Q: The target is an RloB family protein from Roseofilum: MARKGKSENNLKRKKGDRKPKDYFLIVVEGKTEDQYFQSLKEELQLVTTKIEVVAASGGKSGDARKVVQEGKRLQEKEKPDRLYCVFDGDRLEFDEACKMTKDDEPIFSIPCFDLWFLLHFEYTSSPLTSEQVCDKVDRIFKKQEILKPNESYEKEKGRDYYTCLRTEQERAIKGAKRLMKEQEENDSNNPLTRVHLLVEELKKVNRR

The starting nanobody, numbered sequentially like the target, is: EVQLVESGGGLVQAGGSLRLSCVASGITLSMYTMAWYRQPPGNERDWVATIVAGRIFYADSVKGRFTVSRDNAKNTLYLQMNSLEPEDTATYYCWDTWNRIWGQGTLVTVSS

Co-folded model of the target and the binder:
């Protein structure tokens, strides 16, 4: 009276119940960030890591705290292994948003996320407003033929720039690291972006 | 290998002061979010303060009494604790948010 199916049943269940190794939750402020990270997620096609990208307050920006509040709410509900809140530094509530992240790593850009796009082609360490960053992005995207001469860069349109920027991503990572070091040495935080930390982390997990 | 080593804990009278140190190796401390936490005897770890990109944030219970600072040349994070109260008795830990690494902790005992 041997029940060989029990042994095979255990192996079958074990194979069918494999879970992702890690769960990363990325909460973003606007449509541009949302589209960027969705496209990065699609390129990586991770097998052992779940990535969820959520735009806070339906993509309408106005308060960096809303990004962190949504992130903490989803963190409680979904229990991710890592939470990354992505927000801009040009907002009045920026310091409170940073405080609210507590033991999670805030992924901010000062003055704004568009600085990350700029760093794909141009290094800068002089203080900038969000308008000045977007003007520089408009100019360089036209030079690179990412935008036509009669187009304008529109910060809040959610256009997918990931593929156009992909070949320059390592340059942007190097530029962001250099900028982070230079700003620390100068006791300054404008401009500054931490987006490269998240991009590198996601790529590192993919290599696993 | 990333390591965080806290020191400077000890026994102190209420109203006194202590300075804690957290020496980091294997990372450049200034590049990441660092935090101080404390664990009172028999309780959960409580957030004390965070430093990120040169900005420093404090829990309401320690604001005005505790000061975080950093010496980048020594790759060291400090917690200056003034006007200590018995309720500040805890094991104090530094935390590397990016690598998610705790130090071993240093015990602070504040006697009444």
């Amino acid at each position: 009276m041997a029940r060989k199916g029990k042994s095979e049943n255990n192996l079958k269940r074990k194979k069918g119940d494999r879970k992702p190794k890690d769960y990363f939750l990325i909460v973003v402020e606007g449509k541009t960030e949302d589209q960027y990270f969705q496209s990065l997620k699609e390129e990586l096609q991770l097998v052992t890591t779940k990535i969820e990208v959520v735009a806070a307050s339906g993509g309408k920006s106005g308060d960096a705290r809303k990004v962190v509040q949504e992130g903490k709410r989803l963190q409680e509900k979904e229990k991710p292994d890592r939470l990354y809140c992505v927000f801009d530094g040009d907002r009045l509530e920026f310091d409170e948003a940073c405080k609210m992240t507590k033991d999670d790593e805030p992924i901010f850009s000062i003055p704004c996320f568009d600085l990350w796009f700029l760093l794909h082609f141009e290094y800068t360490s002089s203080p900038l407003t969000s308008e000045q960053v977007c003007d520089k992005v408009d100019r360089i995207f036209k030079k690179q033929e990412i935008l036509k001469p009669n187009e304008s860069y529109e910060k809040e349109k959610g256009r997918d720039y990931y593929t156009c920027l992909r070949t320059e991503q390592e340059r942007a990572i190097k530029g962001a690291k250099r900028l982070m070091k230079e700003q620390e040495e100068n006791d300054s935080n404008n401009p500054l972006t931490r987006v490269h930390l998240l991009v590198e982390e996601l790529k590192k997990v993919n290599r696993r | 290998e990333v390591q965080l080593v806290e020191s400077g804990g000890g026994l102190v009278q209420a109203g006194g002061s202590l300075r804690l140190s957290c020496v980091a190796s294997g990372i450049t401390l200034s590049m990441y979010t660092m935090a101080w936490y404390r664990q009172p005897p028999g309780n959960e770890r409580d957030w004390v303060a965070t430093i990120v990109a040169g900005r420093i944030f404090y829990a309401d219970s320690v604001k005005g009494r505790f000061t975080v600072s950093r010496d980048n040349a020594k790759n060291t994070l400090y917690l200056q604790m003034n006007s200590l109260e018995p309720e500040d008795t805890a094991t104090y830990y530094c935390w590397d948010t990016w690598n998610r690494i705790w130090g071993q902790g240093t015990l602070v005992t504040v006697s009444s």

A: Every structure and outcome here is computed from a model of the binding interface, not measured.

Q: Does T33S+T97Y bind better or worse than the starting design, our reference?

A: Worse; predicted binding drops. In the reference, Thr33 in CDR1 hydrogen-bonds to target Glu105 and Arg194, while Thr97 in CDR3 rests against target Asp104 and Glu105. The variant cannot be placed reliably, so its contacts are unknown and neither swap can be blamed alone.

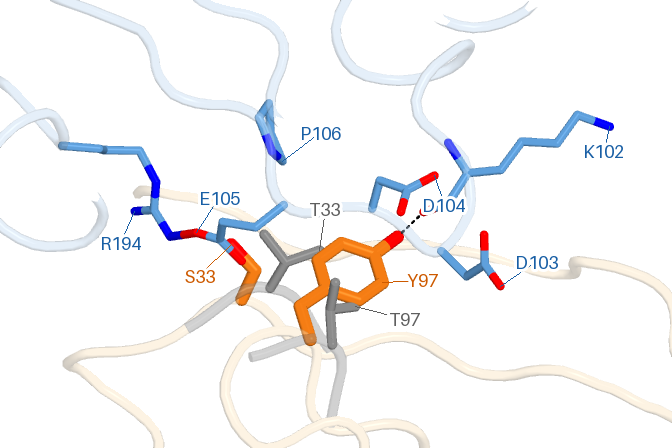
T33S+T97Y, with old side chains gray, new ones orange and target residues, including Asp104, Glu105 and Arg194, blue. Only one of the repeated predictions is pictured each time, with dashes for its possible hydrogen bonds; some don't hold up in repeat predictions, and the text doesn't count them.

Q: Is T33N+A53I+T97S going to bind worse?

A: Yes, it is predicted to. The same two threonines change, along with Ala53 in CDR2, which touches target Phe108. No dependable binding position emerges to show what the replacements do.

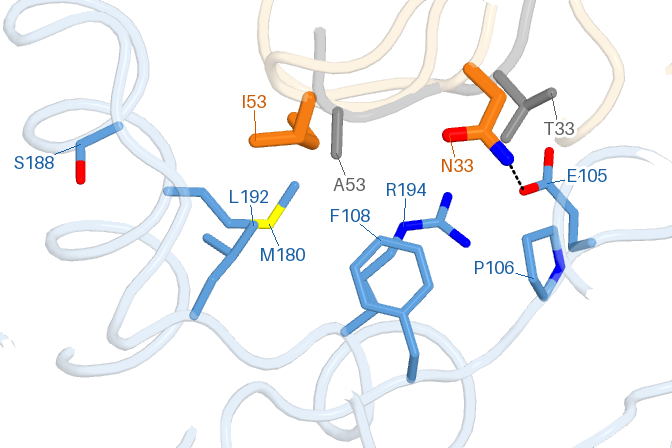
T33N and A53I near target Glu105, Phe108 and Arg194.

Q: Is V52E likely to harm binding?

A: Yes, the predicted loss is large. Val52 in CDR2 lies against target Phe108. The variant's placement is uncertain, but a plausible cost is putting a carboxylate, which prefers water, beside that nonpolar ring.

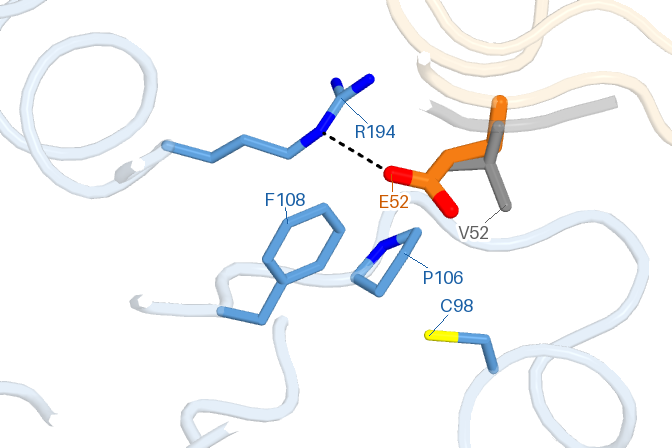
V52E beside target Pro106, Phe108 and Arg194.

Q: Would Y32S+T33D+W95F+R100N bind better or worse?

A: Far worse in the prediction, with no reliable complex. Binder Tyr32 and Trp95 only graze the target, and binder Arg100 sits against the like-charged target Arg82. An aspartate replacing binder Thr33 might repel target Glu105, though four simultaneous swaps leave the cause open.

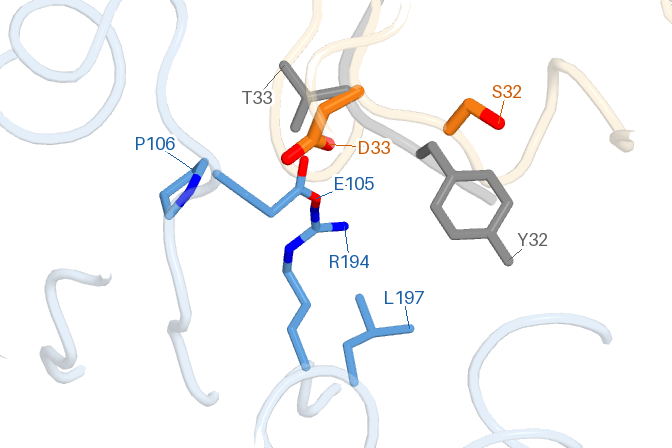
T33D and Y32S, overlaid on the earlier design's pose, near target Glu105, Arg194 and Leu197.

Q: Will W98T weaken binding?

A: No, predicted binding improves, and this becomes the reference. Trp98 in CDR3 lies against target Tyr84, Glu105, Leu197 and Glu201, its backbone hydrogen-bonding to target Arg82. Threonine gives up much of that, but still touches Leu197 and adds a hydrogen bond to Glu105. A small hydroxyl-bearing side chain seems to suit this partly acidic spot better than a bulky ring.

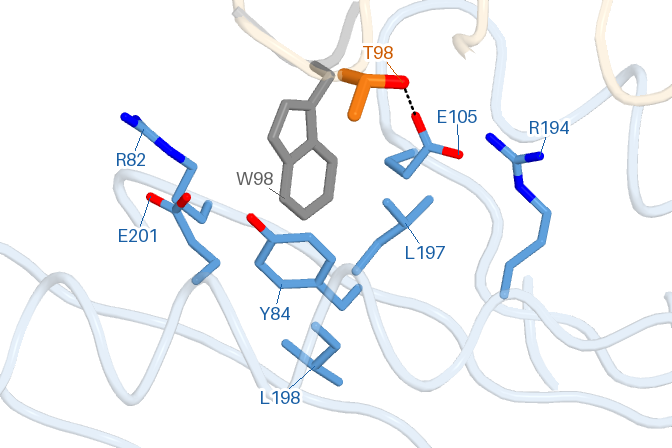
W98T among target Arg82, Tyr84, Glu105 and Leu197.

Q: Is M31E+G54R likely to be harmful?

A: No, it is predicted to help, and both swaps carry forward. Gly54 in CDR2 has no consistent partner, whereas arginine reaches target Glu184 and forms a salt bridge with target Asp187. In CDR1, Met31 leans on target Met180 and Lys181, while its replacement only skims the surface. The new charge pair is the likelier benefit, but this trial does not separate the two.

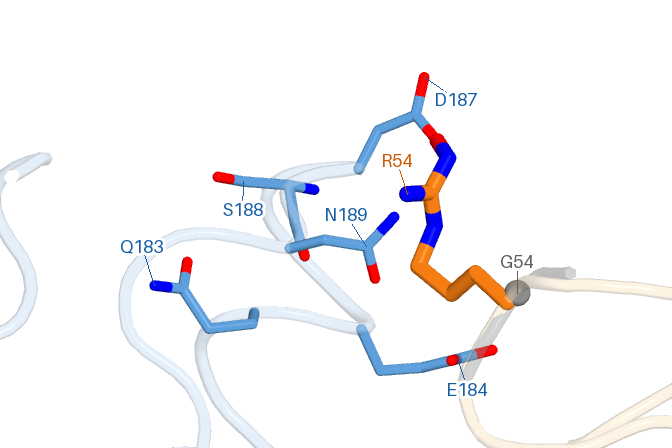
G54R near target Glu184 and Asp187.

Q: I'm considering ordering F57H. Is it better or worse than the reference?

A: Neither; predicted binding is about the same, so Phe57 stays in CDR2. Its ring covers target Asp95, Cys98 and Lys99. Histidine keeps the Lys99 contact and hydrogen-bonds to the target backbone at Cys98 and Lys102, while binder Tyr37 and Trp47 shift their contacts. The polar gains may roughly offset the lost packing.

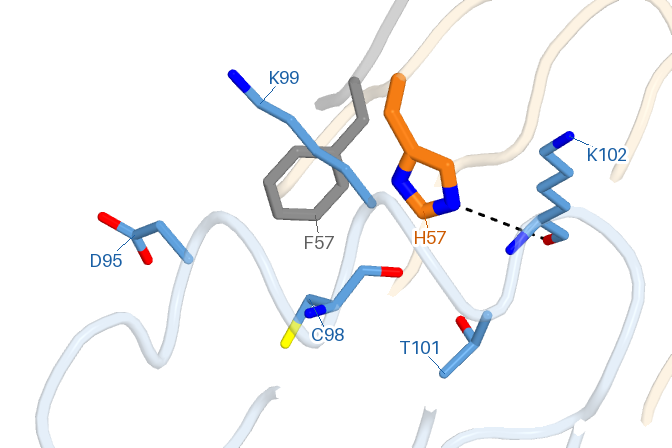
F57H beside target Asp95, Cys98, Lys99 and Lys102.

Q: Is T33W+W95Q+T98Y going to bind worse?

A: Yes, far worse by prediction. Binder Thr33 and Thr98 both hydrogen-bond to target Glu105, and both become large aromatics as the peripheral binder Trp95 becomes glutamine. Crowding around Glu105 is plausible, but there is no trustworthy structure to confirm it.

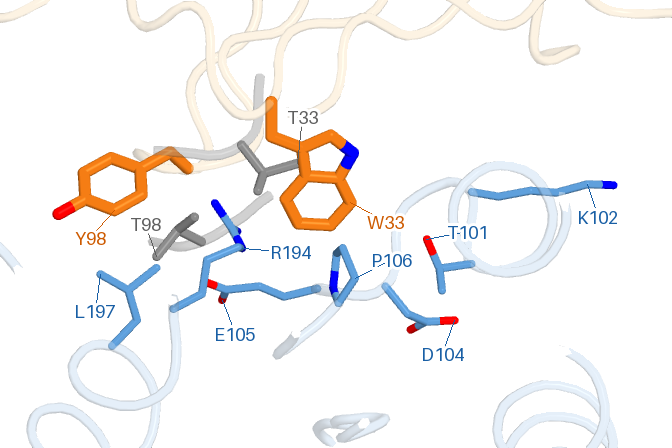
T33W and T98Y around target Glu105, Arg194 and Leu197.

Q: Is R55L+Y58T+T97L likely to hurt?

A: No, the expected effect is beneficial, and all three join the reference. Binder Arg55 forms a salt bridge with target Asp95; leucine gives that up, keeps touching target Phe94 and adds target Phe108 and Asn189. Binder Leu97 meets the same target stretch as the threonine, Asp103 to Glu105, while binder position 58 only brushes target Lys99 either way. Better nonpolar packing may explain the joint gain.

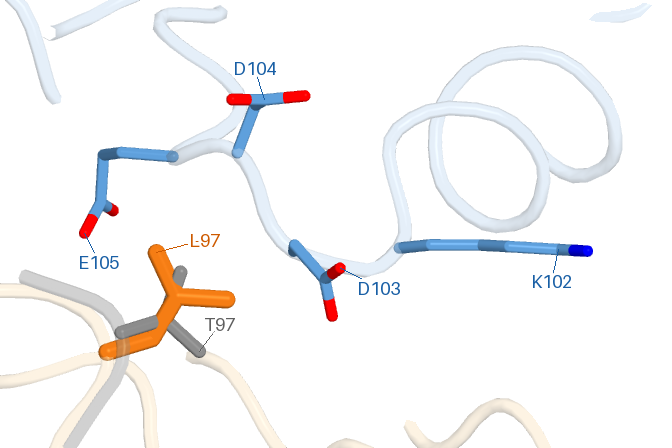
T97L alongside target Asp103, Asp104 and Glu105.

Q: Does T28I+V52I+A53V+W95M bind better or worse?

A: Better; computed binding improves, making this the reference. Binder Ile52 keeps valine's contacts with target Phe108 and Arg194 and adds Pro106. Binder Val53 reaches target Glu184 and Leu192, beyond the Met180 that alanine touches. Binder positions 28 and 95 have no lasting contact before or after. Slightly larger CDR2 side chains probably fill the surface more snugly, although binder Leu55 loses target Phe94 and no swap is isolated.

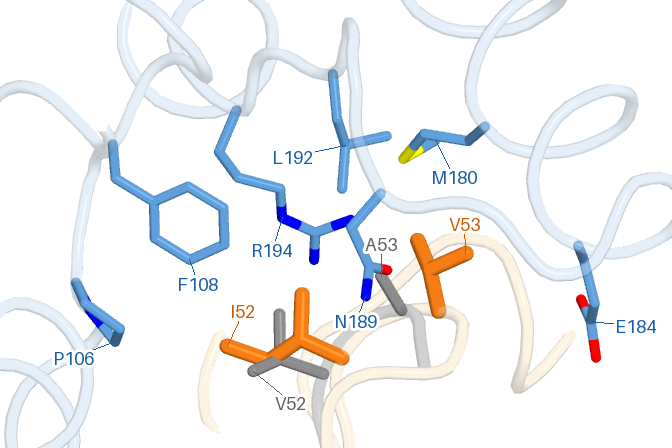
A53V and V52I among target Pro106, Phe108, Met180 and Leu192.

Q: Will L97R bind worse?

A: Yes, modelled binding falls. Binder Leu97 lies along target Asp103, Asp104 and Glu105. Arginine instead hydrogen-bonds to target Thr101 and the backbone of Lys102 and Asp104, with no salt bridge despite the nearby acids. Binder Thr33 and Trp47 also lose some packing. The new bonds apparently do not repay the lost fit.

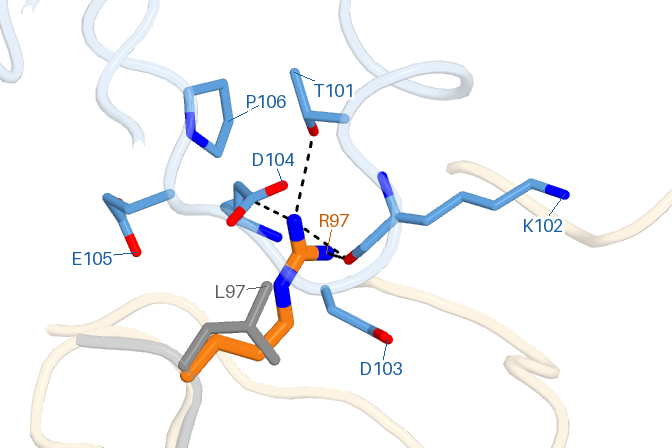
L97R near target Thr101, Lys102 and Asp104.

Q: Is T33P+R54F+N99P+R100D likely to be harmful?

A: Yes, severely so in the prediction, and the variant finds no convincing placement. It removes the binder's Thr33 hydroxyl and the Arg54 charge that pairs with target Asp187, and two prolines could distort the loops. Any benefit from an acid near target Arg82 does not rescue the combination.

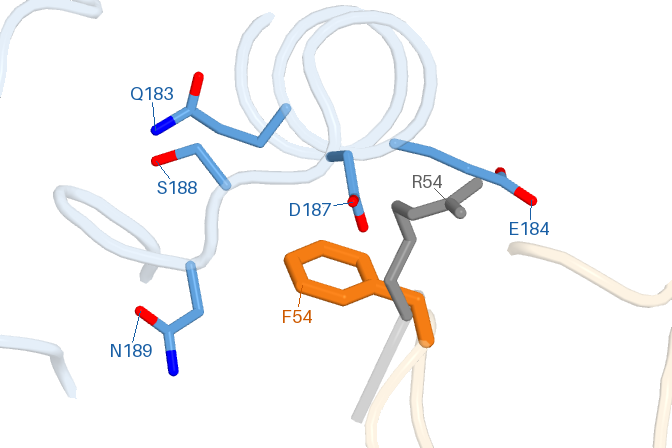
R54F near target Glu184, Asp187 and Asn189.

Q: Is R54Y alone better or worse than the reference?

A: Worse; predicted affinity drops. Binder Arg54 has its salt bridge to target Asp187 and a hydrogen bond to the backbone of target Glu184. Tyrosine lies along target Asp187, Ser188 and Asn189, bonding to the Asn189 backbone, and binder Leu97 loses target Glu105. Since the neutral ring still makes contact, the positive charge appears to matter.

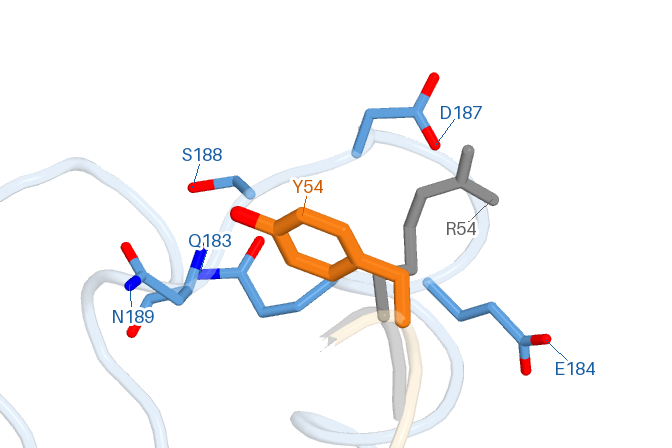
R54Y beside target Asp187, Ser188 and Asn189.

Q: Is L97M+T98L going to weaken binding?

A: Yes, it is expected to. Binder Met97 keeps target Asp104 and Glu105 but loses Asp103. Binder Leu98 still touches target Glu105 and Leu197, but lacks threonine's hydrogen bond to Glu105. A bond from its backbone to target Arg82, and a salt bridge from binder Arg100 to target Asp104, seem insufficient compensation.

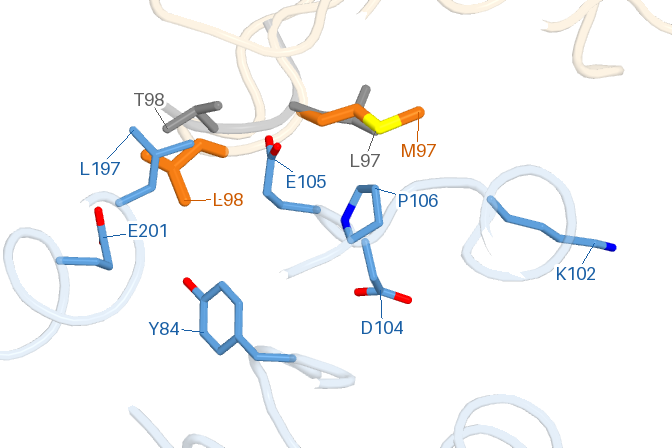
T98L and L97M near target Asp104, Glu105 and Leu197.

Q: Would E31D+V53I+R54H+T98R do harm?

A: Yes, the computed loss is large. Binder Asp31 gains a salt bridge to target Lys181, and binder Ile53 keeps valine's partners. However, binder His54 lacks the bridge to target Asp187, and binder Arg98 leaves target Glu105 to pair with Glu200, close to the target's positive Lys204. Binder Tyr32, Tyr37 and Trp47 lose contacts too. These losses probably outweigh the new salt bridges.

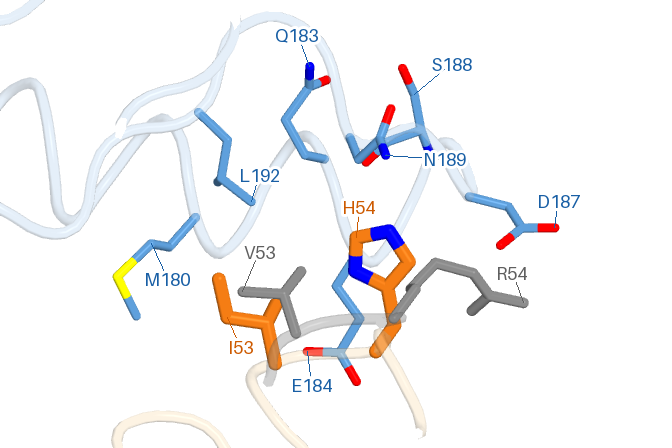
R54H and V53I among target Met180, Glu184, Asp187 and Ser188.

Q: If I order I52L+F57Y+T58K+N99D, should I expect better or worse binding?

A: Far worse, as predicted. Binder Ile52 and Phe57 pack around target Phe108 and Cys98 respectively, while binder Thr58 and Asn99 hardly reach the target. With the variant's position unresolved, the contacts do not explain the drop.

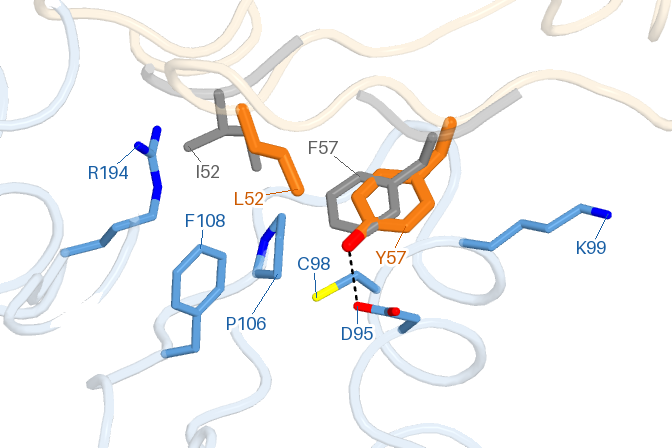
I52L and F57Y near target Cys98, Lys99, Pro106 and Phe108.

Q: Does L97N bind worse?

A: Yes, predicted binding is far weaker. Asparagine is close to leucine in size, yet only grazes target Asp103, Asp104 and Glu105, where leucine sits closely. Binder Tyr37 also loses its bond to the backbone of target Lys102, though binder Leu55 and Arg100 gain contacts. Together with L97R, this suggests that the acidic stretch rewards a close nonpolar fit at this position.

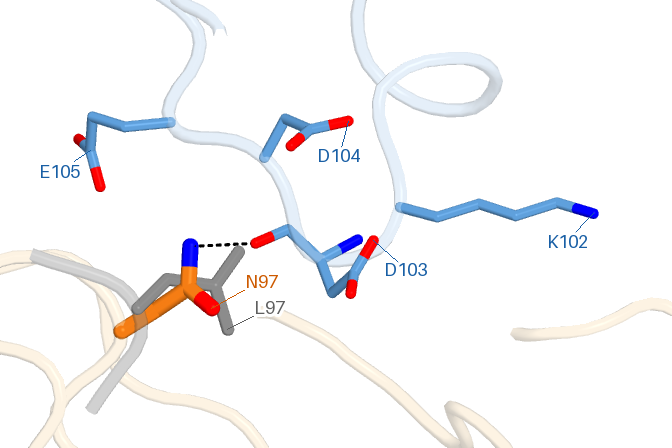
L97N alongside target Lys102, Asp103, Asp104 and Glu105.

Q: Is Y32F+I52E+V53E+R100Y likely to be harmful?

A: Yes, very harmful by prediction, with no credible bound arrangement. Binder Tyr32 and Arg100, which touch target Leu197 and Arg82 respectively, both change, and two well-packed CDR2 residues become acids. That echoes V52E and might add repulsion from target Glu184, but the individual effects are unknown.

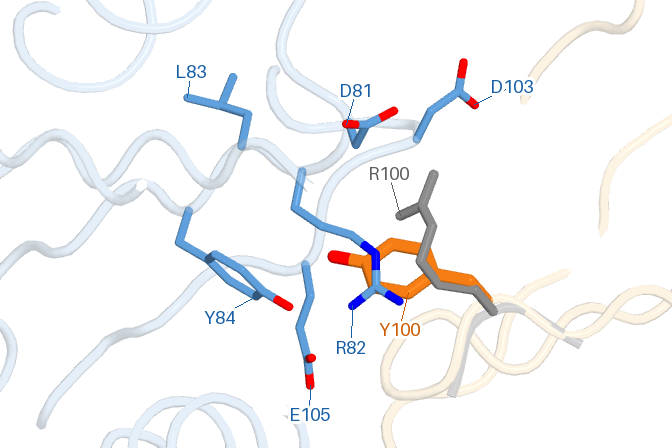
R100Y, overlaid on the earlier design's pose, near target Arg82, Tyr84 and Asp103.

Q: Which design is best overall?

A: The one carrying T28I+M31E+V52I+A53V+G54R+R55L+Y58T+W95M+T97L+W98T. It is predicted to bind far better than the start, with a confidently modelled interface.

Its sequence is: EVQLVESGGGLVQAGGSLRLSCVASGIILSEYTMAWYRQPPGNERDWVATIIVRLIFTADSVKGRFTVSRDNAKNTLYLQMNSLEPEDTATYYCMDLTNRIWGQGTLVTVSS

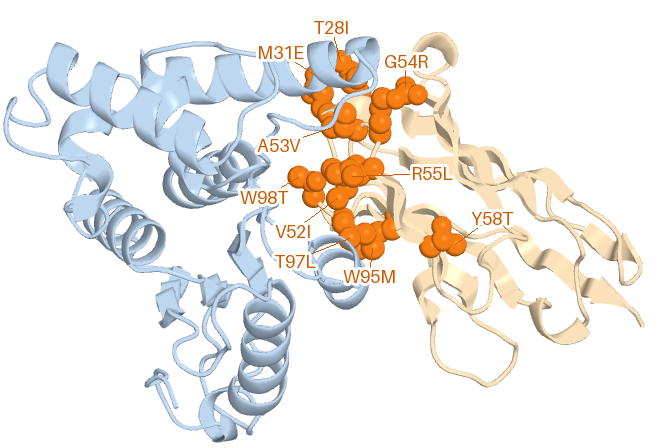
The whole final complex, with the target pale blue, the binder pale orange and side chains that differ from the start as orange spheres.

Q: What does this target want from a binder?

A: In CDR2, the predictions favor aliphatic side chains, Ile52, Val53 and Leu55, over the target patch of Pro106, Phe108, Met180 and Leu192, although these arrive in combined swaps. Beside them, a positive binder Arg54 pairs with target Asp187. In CDR3, single swaps support a nonpolar Leu97 along target Asp103 to Glu105 and a small Thr98 that hydrogen-bonds to Glu105.

They also favor keeping binder Thr33, which bonds to target Glu105 and Arg194; every variant replacing it fares worse, though always with other swaps present. Binder position 57 accepts phenylalanine or histidine. The framework contributes untested contacts: Tyr37, Trp47 and Asp60 meet the target between Lys99 and Asp103, and the binder's Arg70 and Asn72 hold target Glu184.

In the binder, the predictions argue against an acid at 52, losing the charge at 54, arginine or asparagine at 97, and bulk at 98. An extra hydrogen bond or salt bridge is no assurance of better predicted binding when it displaces a good fit.